# Designing an antibody Fv against a Natrialbaceae UPF0058 family protein

The Fv covered a mostly helical surface of a UPF0058 family protein from Natrialbaceae, where aliphatic side chains lay beside numerous acidic ones. All structures and binding effects described here were computed, and none was measured.

Target sequence: MREQELINLHALLFEVRASLEREDGVPSSSFEDYDAQPVRPAHIHRRKEAHERAIDLLLNDIVDCVQRRPPPDQTIPT

Starting Fv: VH: QVQLVQSGAEVKKPGASVKVSCKGSGYTFALFLIHWVRQAPGQRLEWIGEIRPLIERTKYNQKFKGRVTLTVDISASTAYMELSSLRSEDTAVYYCARAVKYRGYRFWDIWGQGTLVTVSS VL: DVVMTQSPLSLPVTPGEPASISCRSSQSLLNSNGYTLLNWYLQKPGQSPQLLIYGASNRFSGVPDRFSGSGSGTDFTLKISRVEAEDVGVYYCMQSLPDPVTFGQGTKVEIK

Binder residues carry HC (heavy chain) or LC (light chain), and unprefixed residues belong to the target. Numbering runs sequentially along each chain rather than following an antibody scheme. Each variant was built from and compared with the template, the best design up to that point.

## 1. HC F32R + HC R106K

In CDR-H1, HC F32 rested against V63 and Q67, while HC R106 in CDR-H3 had no lasting partner. Predicted binding was about unchanged, so the template stayed. In a shifted pose, HC R32 kept V63 and hydrogen-bonded to Q67, and HC K106 formed a salt bridge with D33. Desolvating these polar groups may have offset their new bonds.

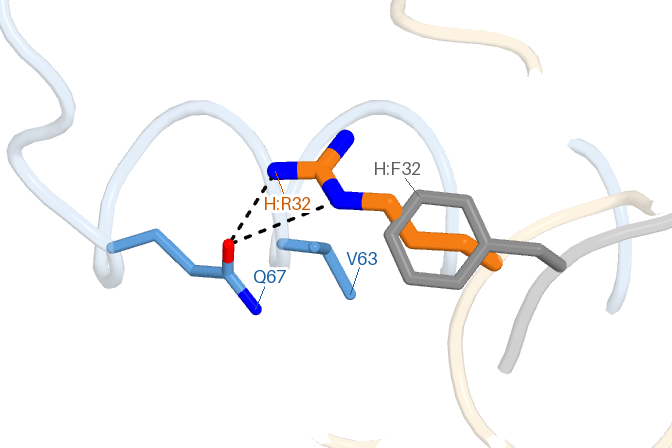
HC F32R beside V63 and Q67, with the old side chain gray, the new one orange and target residues blue. Each close-up shows one of several predicted models, with close polar atoms joined by dashes; the text follows the consensus of the predictions, so the two can differ.

## 2. HC F32A + HC R52Y

HC F32 lay on V63 and Q67. HC R52, in CDR-H2, paired with D56, leaned on L59 and hydrogen-bonded to N60 and the D56 backbone. The mutations were predicted to diminish binding greatly. No reliable pose emerged, though tyrosine could not have supplied arginine's charge.

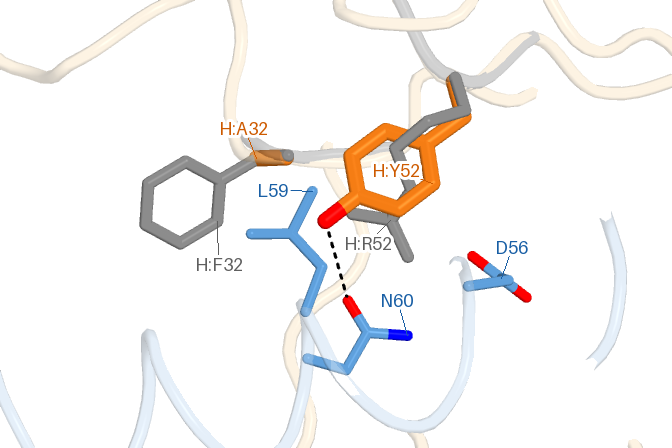
HC R52Y + HC F32A with D56, L59 and N60, the old binder overlaid on the new pose.

## 3. HC R52N + HC I55Y

HC R52 held D56, L59 and N60, and nearby HC I55 nestled against L6, E52 and target I55. The modelled interaction became far weaker. The Fv's placement was uncertain, and the loss could not be assigned to either mutation.

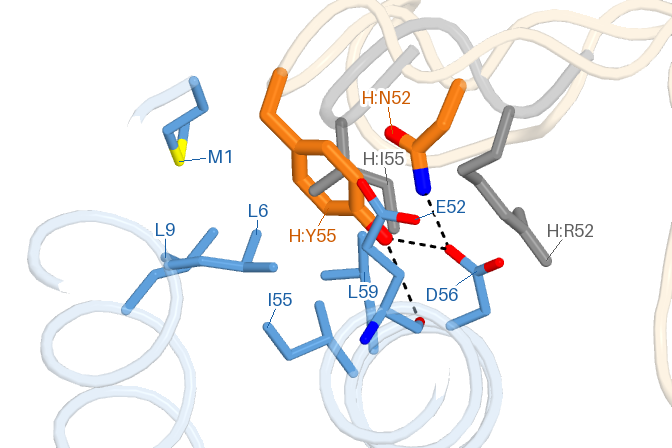
HC I55Y + HC R52N with target residues including L6, E52, I55 and D56.

## 4. HC R103Y + LC N31D

HC R103 in CDR-H3 bonded to D64 through its backbone, while LC N31 in CDR-L1 made no consistent contact. This variant roughly tied by the score and was not kept. HC Y103 touched R68 and preserved the backbone bond, which apparently did not require arginine. LC D31 remained unengaged.

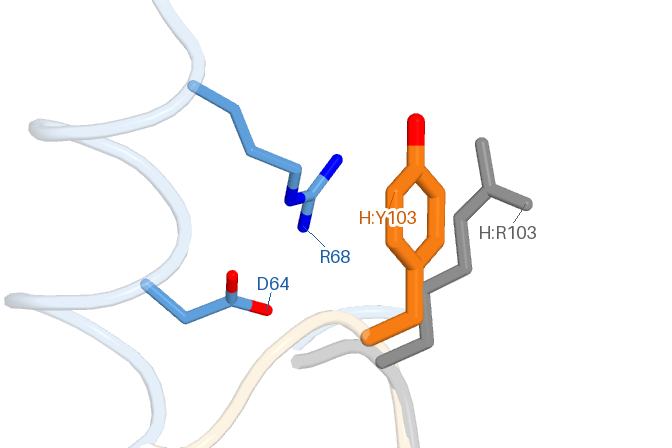
HC R103Y beside D64 and R68.

## 5. HC L31N + HC L54A

HC L31 touched V63, and HC L54 covered L9 and L59. By the score, the variant was far inferior. It gave no dependable structure, but removing leucines from a hydrophobic surface plausibly sacrificed burial.

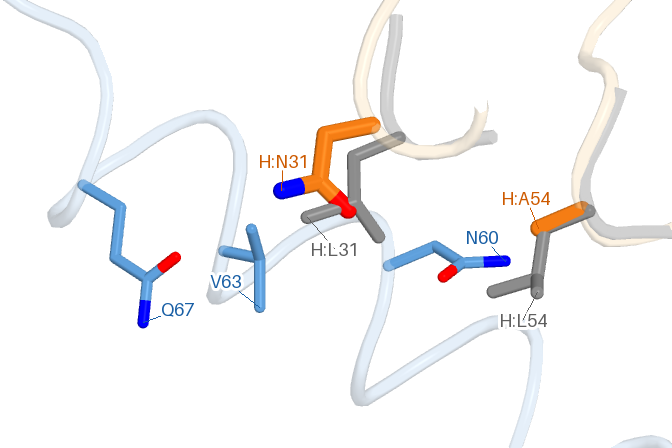
HC L54A + HC L31N with N60, V63 and Q67, the old binder superposed on the new pose.

## 6. HC R57Q + LC N33Y

HC R57 in CDR-H2 lay along E52 and R53 and paired with D56, while LC N33 hydrogen-bonded to D33. Predicted binding diminished sharply. The pose was unresolved, although disturbing the partners of both aspartates together may have been costly.

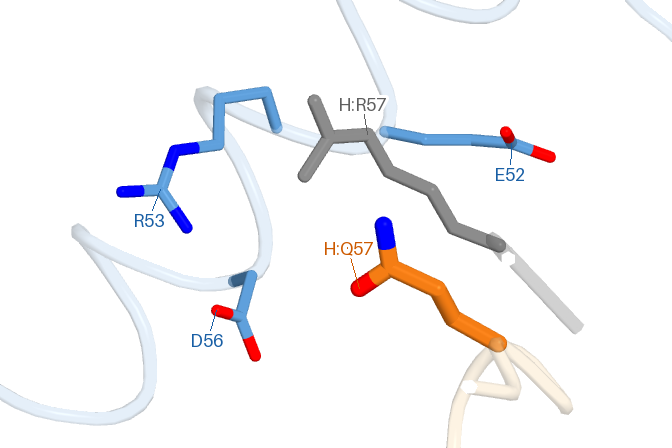
HC R57Q with E52, R53 and D56.

## 7. HC L33K + HC I55Y

HC L33 in CDR-H1 only grazed D56, and HC I55 contacted L6, E52 and target I55. The modelled interaction got weaker. HC K33 formed a salt bridge with D56, while HC Y55 met M1, L6, L9 and target I55 and bonded to the E52 and D56 backbones. The pose shifted, suggesting that fitting the ring cost more than these contacts returned.

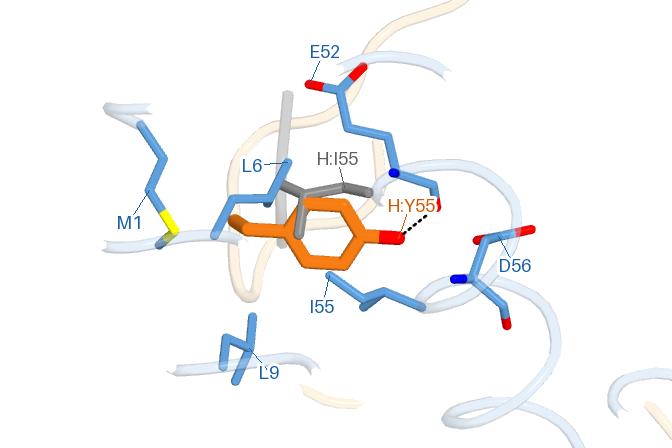
HC I55Y among target M1, L6, L9, E52, I55 and D56.

## 8. HC R52Y + HC I55M

HC R52 engaged D56, L59 and N60, and HC I55 occupied the patch around L6. A large drop in predicted binding followed. No trustworthy pose explained it, but the result echoed variant 2, which shared HC R52Y.

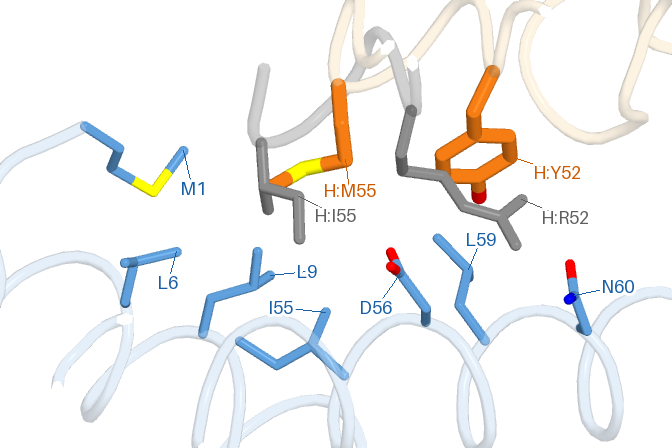
HC I55M + HC R52Y with target residues including L6, D56, L59 and N60.

## 9. HC F32H + HC R57K

HC F32 contacted V63 and Q67, and HC R57 reached E52, R53 and D56. The variant was inferior by the score. The pose moved, leaving HC H32 with only glancing contact and HC K57 with E52 alone. Keeping the positive charge did not keep the D56 salt bridge, and this loss or the looser packing may have mattered.

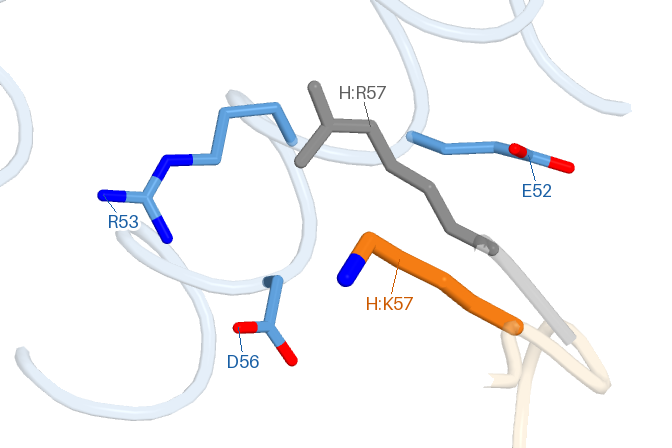
HC R57K with E52, R53 and D56.

## 10. HC L33K + HC R103N

HC L33 skimmed D56, and the HC R103 backbone bonded to D64. These mutations were predicted to boost binding, and both entered the template. HC K33 lay against D56 in a salt bridge, while HC N103 kept the backbone bond and added packing and a hydrogen bond with R68. Lysine plausibly suited the acid, and neutral asparagine avoided facing R68 with another positive charge. Neither effect was isolated.

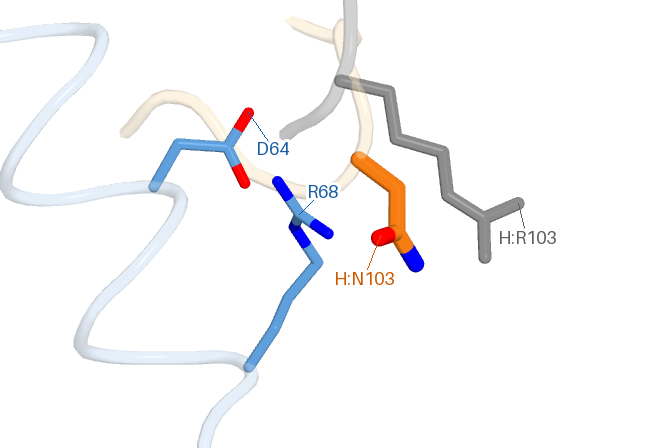
HC R103N beside D64 and R68.

## 11. HC I55K + HC K101H

HC I55 sat by L6. HC K101 in CDR-H3 formed salt bridges with D33 and D61, touched N60 and D64, and bonded to Q67 through its backbone. The modelled interaction weakened greatly, with no settled pose. Likely causes were a charge placed on the hydrophobic patch and a mostly neutral histidine among acids.

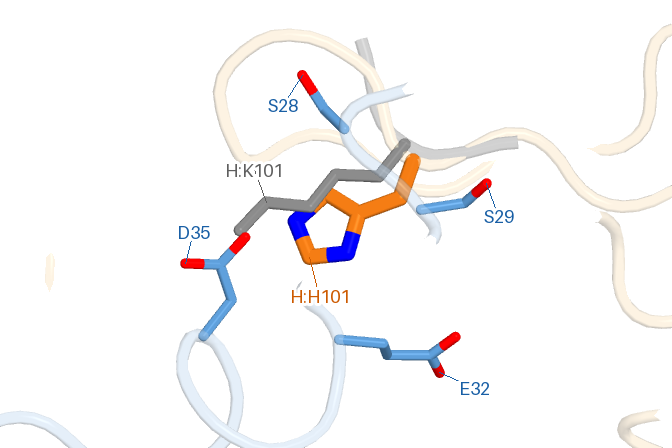
HC K101H with S28, S29, E32 and D35, the old binder overlaid on the new pose.

## 12. HC V100P + HC N103S

HC V100 brushed Q67, while HC N103 bonded to D64 and R68. This pair proved far inferior by the score. Its contacts could not be established, but proline may have distorted CDR-H3, and serine may have been too short to reach R68.

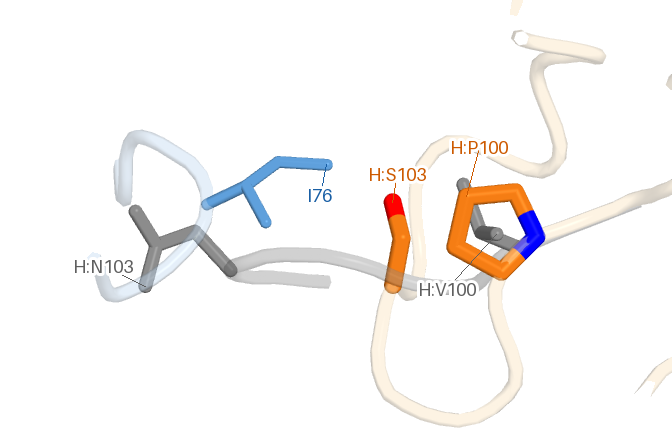
HC N103S + HC V100P with I76, the old binder superposed on the new pose.

## 13. HC L54F + LC Y35E

HC L54 rested on L9 and L59, and LC Y35 lightly touched E32. Binding was predicted to diminish steeply. HC F54 retained the same partners, whereas LC E35 placed a negative charge near E32. Repulsion was a likely cause, though crowding by phenylalanine could not be excluded.

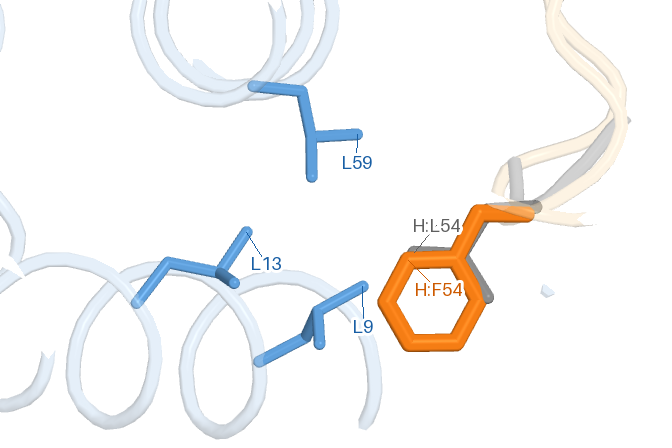
HC L54F with L9, L13 and L59.

## 14. HC R52L + HC R57M

Both arginines paired with D56. HC R52 also met L59 and N60, and HC R57 met E52 and R53. The modelled interaction hardly changed, and the template was retained. HC L52 lay against D56 and L59, and HC M57 against E52 and D56, while HC E50 no longer sat near the like-charged D56. HC K33, absent from earlier replacements of these arginines, may have made their charges dispensable.

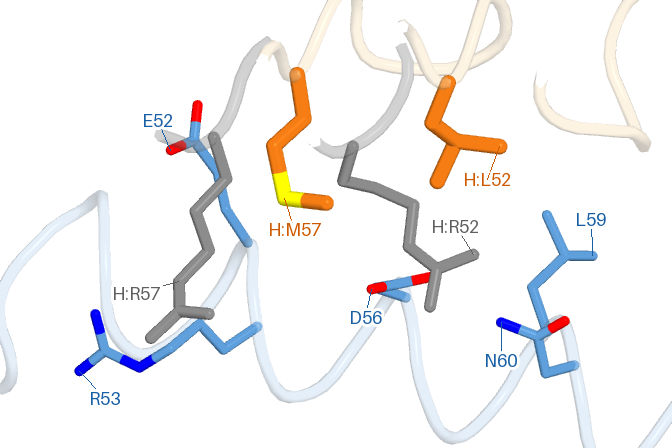
HC R57M + HC R52L with E52, R53, D56, L59 and N60.

## 15. HC N103E + LC N33Y

HC N103 bonded to D64 and R68, while LC N33 touched E32 and bonded to D33. Predicted binding diminished. Despite its complementary charge, HC E103 lost R68 and kept only the backbone bond. LC Y33 traded D33 for a bond to the E32 backbone. The compact asparagines probably fitted these sites better.

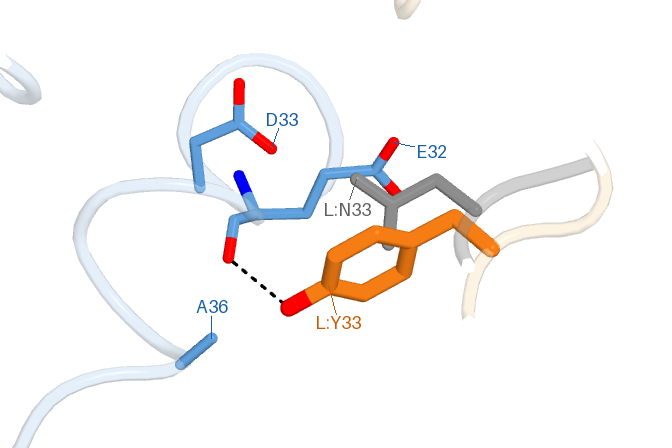
LC N33Y with E32, D33 and A36.

## 16. HC R57L + HC V100T

HC R57 touched E52 and paired with D56, but also lay against positively charged R53. HC V100 scarcely reached Q67. The modelled interaction got stronger, and both mutations were kept. HC L57 rested on E52, and HC T100 hydrogen-bonded to Q67. The gain may have come from relieving repulsion while HC K33 still served D56, from adding a hydroxyl to a valine-sized side chain, or from both.

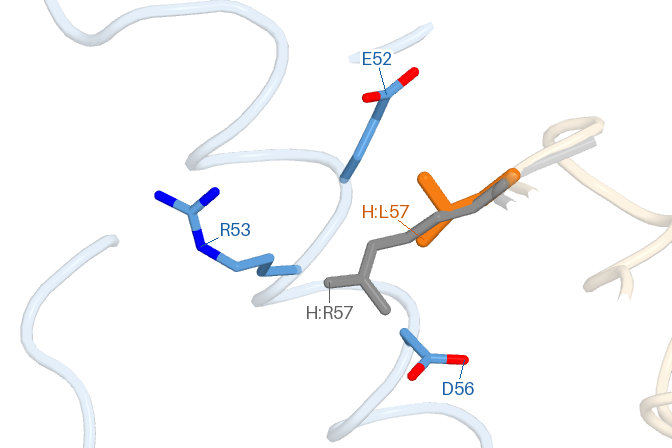
HC R57L with E52, R53 and D56.

## The resulting design and what the predictions favored

Variant 16 was the best overall, far superior to the start by the score. It carried HC L33K + HC R57L + HC V100T + HC R103N.

Final Fv: VH: QVQLVQSGAEVKKPGASVKVSCKGSGYTFALFKIHWVRQAPGQRLEWIGEIRPLIELTKYNQKFKGRVTLTVDISASTAYMELSSLRSEDTAVYYCARATKYNGYRFWDIWGQGTLVTVSS VL: DVVMTQSPLSLPVTPGEPASISCRSSQSLLNSNGYTLLNWYLQKPGQSPQLLIYGASNRFSGVPDRFSGSGSGTDFTLKISRVEAEDVGVYYCMQSLPDPVTFGQGTKVEIK

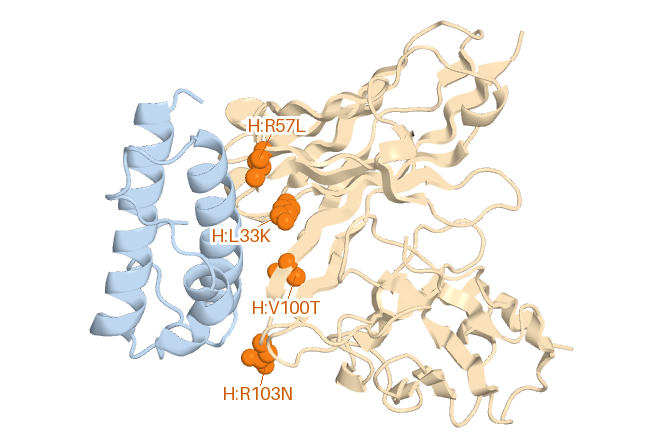
The whole final complex, with the target pale blue, the binder pale orange and side chains changed from the start as orange spheres.

Because mutations came in pairs, preferences at single positions remained inferences. The predictions favored positive charges directed at the target's aspartates: HC K33 and HC R52 at D56, and HC K101 at D33 and D61. They also favored aliphatic HC L54 and HC I55 over L6, L9 and L59, with HC F32 on V63 and, once HC K33 was present, leucine at HC 57. Small polar side chains suited the remaining sites: HC T100 at Q67, HC N103 at R68 and LC N33 at D33, while the CDR-H3 backbone held D64.

The changes to avoid, going by the predictions, were tyrosine, methionine or lysine at HC 55, tyrosine or asparagine at HC 52, alanine or phenylalanine at HC 54, proline at HC 100, loss of the HC 101 charge, tyrosine at LC 33 and an acid facing E32.